Side-chain swaps in a minibinder against ribosomal protein bS6

A binder at this site on the small ribosomal subunit protein bS6, from Lentisphaerota, has to cover exposed hydrophobic side chains on a beta sheet while accommodating the acidic and basic groups among them. Beside the sheet, a lysine-rich loop and a short helix offer a similar mixture of grease and charge.

Target sequence: MKKYESIFILDERQVDDQGKAFAEEISELIKRIGGSLEETVPMGRKQFARKIEKKKSGIYYDFVFSVDEAKVKEVKDKYRLDKRVLRMQTFDYDERVKKIPANTKKLVSGEPYEQN

Starting sequence of the 65-residue minibinder: QNEFGISDKELEKILAEPKLRFLYRAIYYAVKKPKLFSPGEFEMIARDFMKMVAEFRKREAAANQ

Co-folded model of the target and the binder:
């Protein structure tokens, strides 16, 4: 069992009711593969600063869950080609998140992203 | 304080709210792995975080009257 955090951006034209049924599918999938869904955070509709697949907005969800490390790829692969999902990012859950690192202003200010 | 002007005491309260916690954690991941988000996605996340922090501070100010 390892803890993960997945950020999903849903196409608002491909889901109903702000994606509630999608969130239920995630919960059912996590349970079916022997995991535990620990938190679901519906962030609502957000405007993109830059278009994603020619869309100006999307519905954001954060899922915090624990699954066998061998099974996390199954979650990623299931939604990789799903038309409801504009973008998906899955992270190892980092328990040490207590301070924002010092260089965040450069990322926000629009300075060259890869410049280190 | 960090680059967003948030003290450790204030951060504790912010991380108690799920939506603020998510946005903060997303910023943390993006700084740790700079190619994880596009610049546009990161800009949106950081902007929304600071907007919700401002709203949080207004609620805290009202509660302290």
């Amino acid at each position: 069992m390892k803890k993960y955090e997945s950020i999903f951006i849903l196409d608002e034209r491909q889901v109903d009711d702000q994606g509630k049924a999608f969130a239920e599918e995630i919960s059912e999938l996590i349970k079916r593969i022997g995991g535990s869904l620990e938190e679901t955070v519906p962030m609502g509709r957000k405007q993109f600063a830059r278009k994603i697949e020619k869309k100006k907005s999307g519905i954001y969800y954060d899922f915090v869950f624990s699954v066998d490390e061998a099974k996390v790829k199954e979650v990623k692969d299931k939604y990789r080609l799903d038309k409801r999902v504009l973008r998906m990012q899955t992270f190892d859950y980092d328990e040490r998140v207590k301070k924002i690192p010092a260089n965040t202003k450069k990322l926000v200010s629009g300075e060259p992203y890869e410049q280190n | 304080q960090n680059e967003f002007g948030i003290s450790d005491k204030e951060l504790e309260k912010i991380l108690a709210e799920p939506k603020l916690r998510f946005l903060y954690r997303a910023i943390y991941y993006a700084v740790k792995k700079p190619k994880l988000f596009s610049p546009g996605e990161f800009e949106m996340i950081a902007r929304d975080f600071m907007k919700m922090v401002a709203e949080f501070r207004k609620r805290e100010a009202a509660a302290n009257q």

All the structures and binding effects here came from calculation, not from experiment.

In the starting model, the binder's second helix lay across the target's sheet and the loop following it. The binder's first helix sat near target Lys98, while its third helix and the preceding loop reached target Lys46, Arg87 and Phe91. Each step made one or two swaps in the binder and was compared with the best design so far, from which it was built.

The first step, Pro39Thr, was predicted to be neutral. This loop proline only grazed target Arg50, as did the threonine, and binder Phe37 picked up a contact with target Gln89. Apparently the loop did not depend on the proline ring. The starting design was retained.

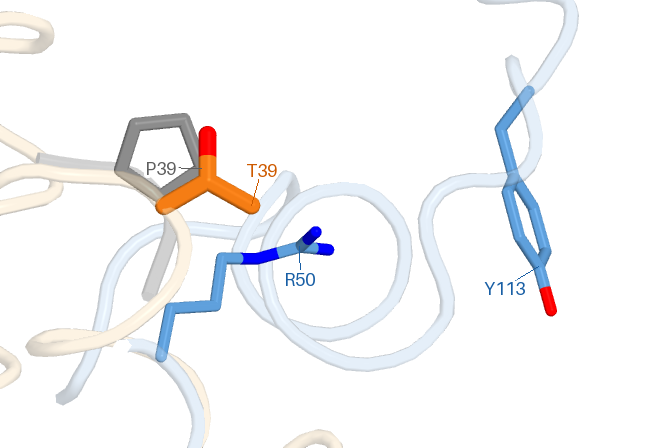
Pro39Thr, with the old side chain in gray, the new one in orange, and target Arg50 and Tyr113 in blue. The close-ups each come from a single predicted structure, whose polar contacts are dashed; the text goes by what most predictions agree on, which may be fewer bonds.

Glu3Phe left predicted affinity about the same and was not kept. Near the binder's N terminus, the glutamate had rested against target Ala102 and Thr104, whereas the phenylalanine met only Thr104. Binder Asp8 also formed a salt bridge with target Lys99, but the rearrangement brought no net gain.

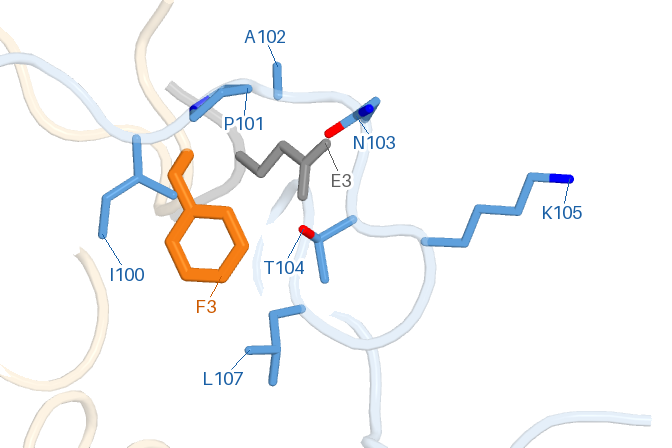
Glu3Phe beside the target segment from Ile100 to Lys105, with Leu107.

Val31Ile+Ala46Val was predicted to be harmless, though no help, and was set aside. In the second helix, Val31 had touched target Pro101, Thr104 and Leu107, and isoleucine kept the first two. In the third helix, Ala46 had brushed target Val108, while valine found no lasting partner. The added hydrophobic bulk did not turn into added packing.

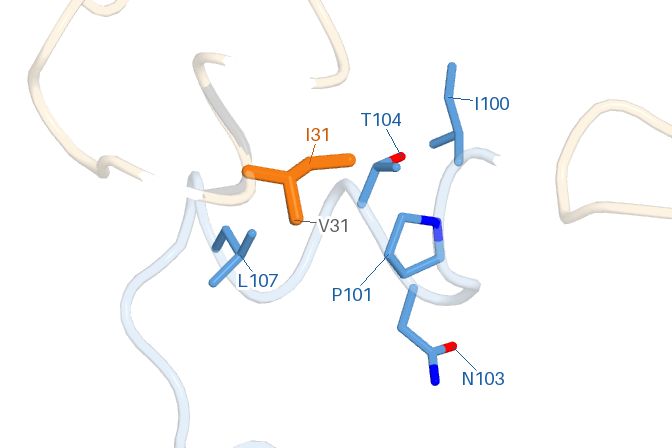
Val31Ile among target Ile100, Pro101, Asn103, Thr104 and Leu107.

Phe22Lys+Pro34Val was predicted to be strongly deleterious and was dropped. The variant could not be placed reliably on the target, so only the old contacts offered clues. Phe22, in the second helix, had lain on target Ile7, Met43 and Asp62, while loop residue Pro34 had no persistent contact. Putting a charge on that largely hydrophobic patch was the likelier cause, although an altered loop could have contributed.

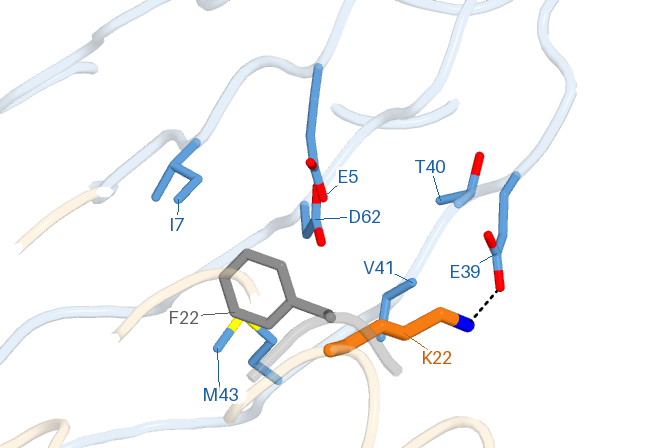
Phe22Lys with nearby target residues, including Ile7, Val41, Met43 and Asp62.

Pro34Ile+Leu36Trp underperformed badly in silico and was also discarded. Binder Leu36 had leaned on target Phe91, with its backbone hydrogen-bonded to target Arg87 and Gln89. The variant gave no trustworthy binding geometry. A bulky indole may have pushed that backbone away from its partners, but this step, like the preceding one, also removed Pro34, so a structural role for the proline remained possible.

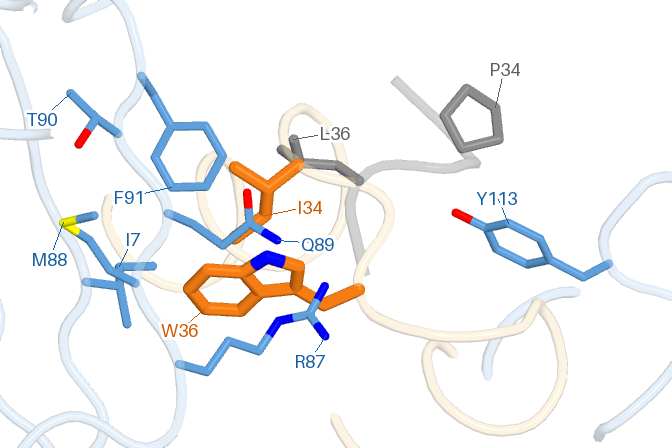
Pro34Ile+Leu36Trp laid onto the earlier design's pose, with target residues including Arg87, Gln89 and Phe91.

With Glu12Asp+Lys33His, predicted affinity was much higher. Neither original residue had held a steady contact with the target. Now Asp12, in the first helix, made a salt bridge to target Lys98, and His33, in the loop, settled against target Phe91. Binder Arg25 and Tyr29 added packing on target Glu5, binder Tyr28 reached target Ile100, and binder Lys32 no longer sat near the like charge of target Arg96. Against that, binder Tyr29 lost a hydrogen bond to the backbone of target Asp94, and binder Glu41 lost some packing on target Arg87. The new ion pair and ring contact could both have helped, and the two swaps went forward together.

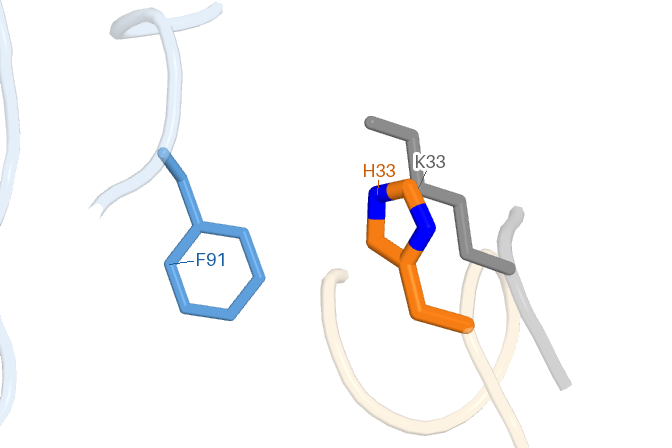
Lys33His next to target Phe91.

The Asp12Glu+Glu41Lys variant was expected to be a far weaker binder and was not adopted. Restoring glutamate at position 12 removed the bridge to target Lys98. In the third helix, Glu41 had hydrogen-bonded to target Tyr60 and paired with target Arg87. Lysine instead lay against target Ile9 and Ile52, with its positive charge close to that arginine. Trading salt bridges for a repulsion plausibly explained the loss, though each swap's share was unknown.

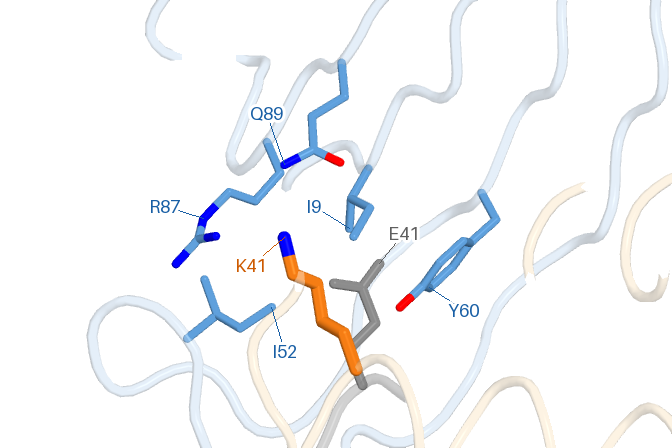
Glu41Lys with target Ile9, Ile52, Tyr60, Arg87 and Gln89.

Arg25Leu, made alone, was predicted to be very harmful. From the middle of the second helix, the arginine had formed a salt bridge with target Glu5, hydrogen-bonded to the backbone of target Asp94, and run along target Tyr93 and Val97. Leucine could supply neither polar interaction, and the modelling found no convincing complex. Arg25, which seemed to tie the target's sheet and loop to the binder, stayed.

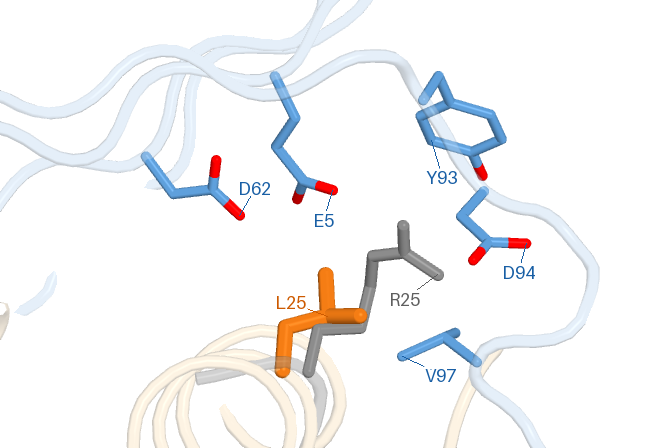
Arg25Leu surrounded by target Glu5, Asp62, Tyr93, Asp94 and Val97.

Leu15Ala+Arg21Thr sharply lowered predicted affinity and was rejected. Leu15, in the first helix, had only skimmed target Lys98, while Arg21, in the second, had paired with target Glu39. No dependable pose emerged for the variant. Losing the ion pair was an obvious suspect, but a smaller residue at 15 and a beta-branched one at 21 might also have destabilized the binder's own helices.

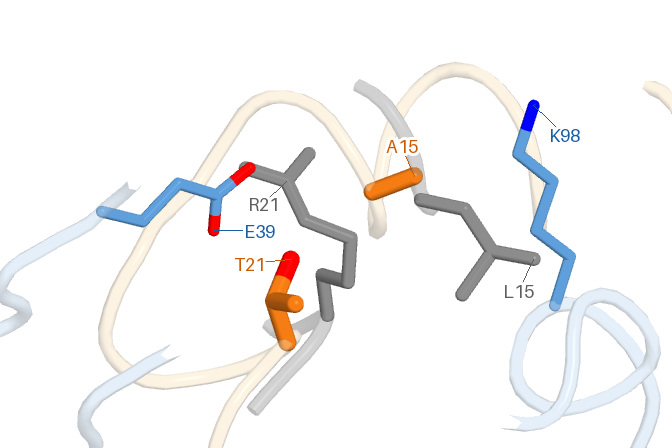
Leu15Ala+Arg21Thr with target Glu39 and Lys98.

Tyr24Asp+Glu41Gln was predicted to be highly deleterious and went no further. Tyr24, in the second helix, had covered target Lys98 and Ile100 and hydrogen-bonded to the Lys98 backbone, a job for which aspartate is short and very polar. Glutamine at 41 might still hydrogen-bond to target Tyr60, but lacked the charge to pair with target Arg87. With the variant's placement uncertain, either loss could have been responsible.

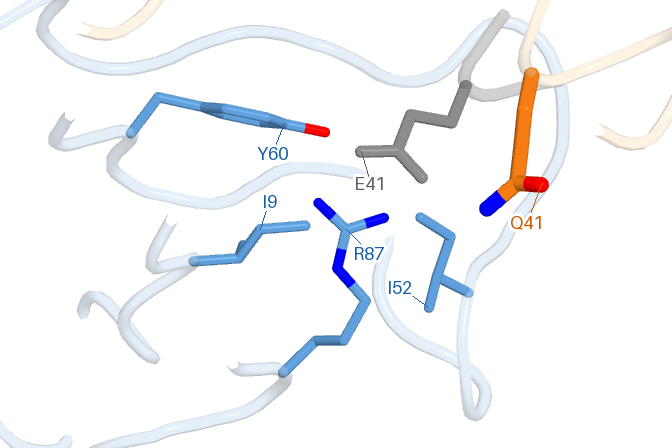
Glu41Gln laid onto the earlier design's pose, with target Ile9, Ile52, Tyr60 and Arg87.

Lys9Glu was predicted to be neutral and was not carried forward. Neither side chain at this first-helix position engaged the target steadily, which probably explained why a full charge reversal was tolerated. Binder Arg25 lost some packing against target Glu5 at no evident cost.

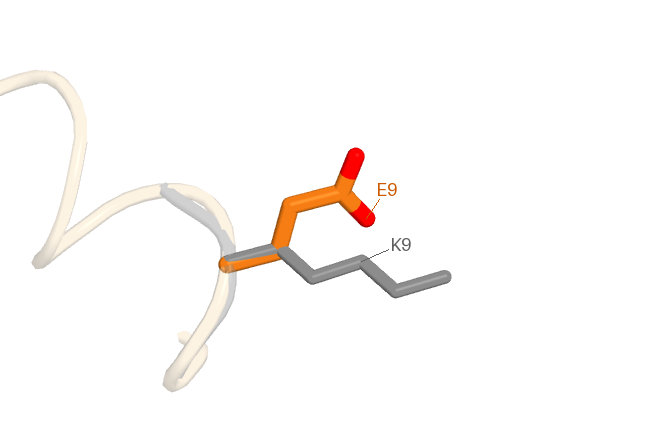
Lys9Glu, with the old binder laid onto the new pose and no target residue near enough to draw.

Ala26Met+Ala46Thr outperformed the best design so far in silico and replaced it. Ala26, in the second helix, had made no stable contact, but methionine reached target Ile7 and Tyr60. Thr46 rested on target Val108, where alanine had been only at the fringe of target Leu107. Binder Phe22 also extended its contacts to target Val41 and Tyr61. Fuller coverage of hydrophobic surface was a reasonable explanation, although neither swap was tested alone.

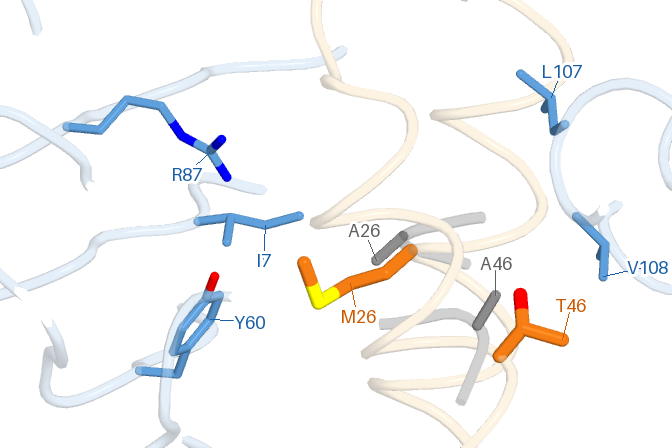
Ala26Met+Ala46Thr with target Ile7, Tyr60, Arg87, Leu107 and Val108.

Phe42Pro was predicted to be beneficial and was kept. Both residues touched target Leu107, so the local contact did not explain the gain. Elsewhere, binder Ser38 and Pro39 closed onto target Ile52 and Arg50, respectively, and binder Tyr29 reached target Ile7, while binder Phe37 left target Gln89 and binder Met44 left target Tyr60. Proline often fits near the start of a helix, and here it may have repositioned the loop leading into the third.

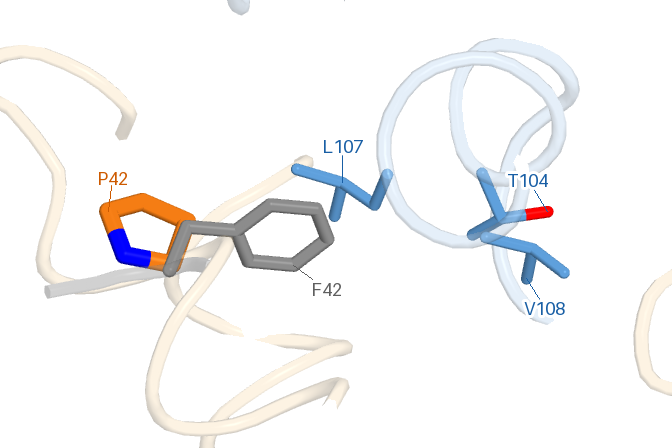
Phe42Pro near target Thr104, Leu107 and Val108.

Phe37Leu was expected to give a weaker binder, so the phenylalanine stayed. Its ring had sat against target Phe91, whereas leucine made only glancing contact with target Arg87 and Gln89. Binder His33 lost its hold on Phe91 as well. Hydrophobicity alone seemed insufficient in this loop, where the size and flat face of a ring probably mattered.

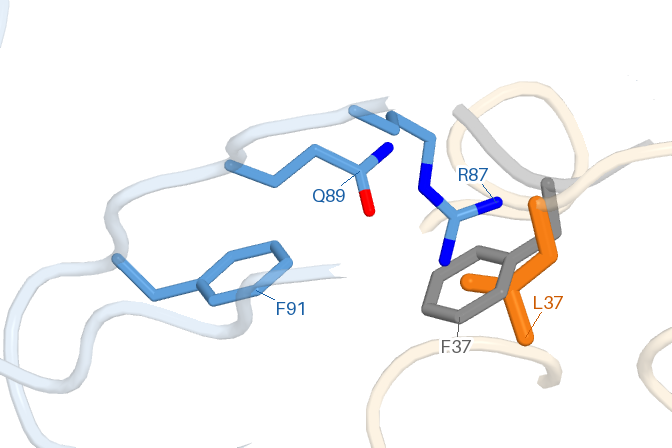
Phe37Leu with target Arg87, Gln89 and Phe91.

Predicted affinity was lower with Asp12Gly+Pro34Glu, and neither swap was retained. Glycine gave up the salt bridge to target Lys98 and may have loosened the first helix. Position 34 had no regular target partner before or after, though binder Val31, Ser38 and Met44 each lost some packing. The result fitted a useful role for Asp12 without separating it from the loss of the proline.

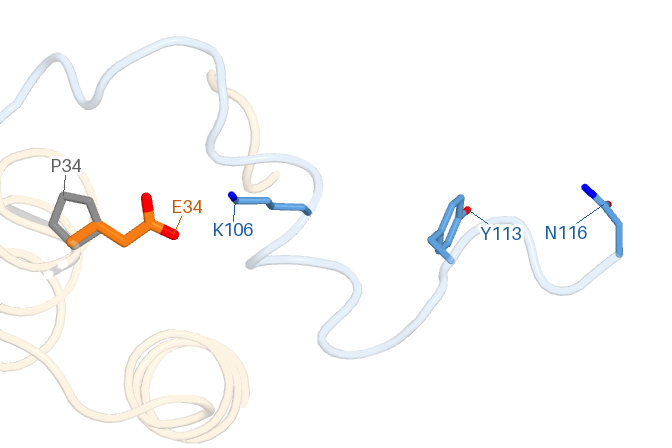
Pro34Glu with target Lys106, Tyr113 and Asn116.

Ile27Phe+Tyr29His, both in the second helix, underperformed by a wide margin in silico. Position 27 moved from target Ile100 to Pro101 and Thr104. His29 kept the tyrosine's hydrogen bond to target Glu5 and its contact with target Phe91, but no longer packed against Glu5 or Ile7. The bridge from binder Asp12 to target Lys98 also broke, and binder Phe22 lost target Val41 and Tyr61. Despite a few new contacts, enlarging one residue and shrinking the other may have seated the helix less well.

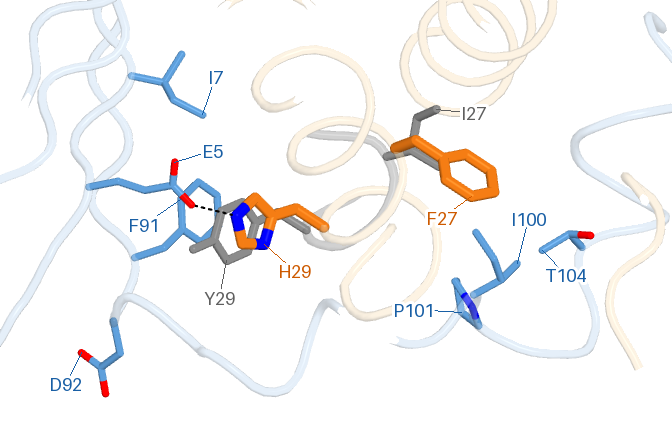
Ile27Phe+Tyr29His with target residues including Glu5, Ile7, Phe91, Ile100, Pro101 and Thr104.

The best design overall carried Glu12Asp+Ala26Met+Lys33His+Phe42Pro+Ala46Thr. It was expected to be a much stronger binder than the starting design, and its interface was modelled with confidence.

Final sequence: QNEFGISDKELDKILAEPKLRFLYRMIYYAVKHPKLFSPGEPEMITRDFMKMVAEFRKREAAANQ

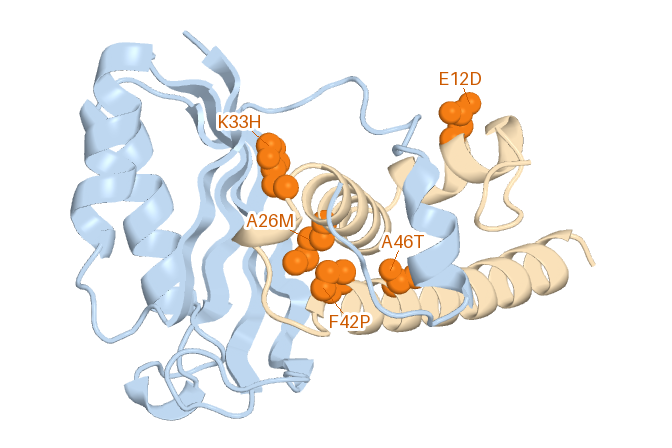
The final complex, with the target in pale blue, the binder in pale orange, and side chains that differ from the start as orange spheres.

Against this target, the predictions favored a second helix that covered hydrophobic surface and answered the charges around it. The clearest single-swap evidence was for arginine at binder position 25, facing target Glu5, an aromatic ring at 37, on target Phe91, and proline at 42. Paired swaps and modelled contacts supported large aromatics at 22 and 29 and methionine at 26 over target Ile7, along with tyrosine at 24 and isoleucine at 27 against target Ile100. On the same less direct evidence, they favored histidine at 33 and leucine at 36 beside target Phe91, threonine at 46 by target Val108, and salt bridges from binder Asp12, Arg21 and Glu41 to target Lys98, Glu39 and Arg87, respectively.

The predictions disfavored variants that broke those ion pairs, put a positive charge beside target Arg87, replaced interface aromatics with smaller or charged residues, or added bulk at binder positions 27 or 36. Every variant lacking binder Pro34 also fared worse, though always alongside another swap. Binder positions 3, 9 and 39 tolerated the swaps tried, with no predicted gain.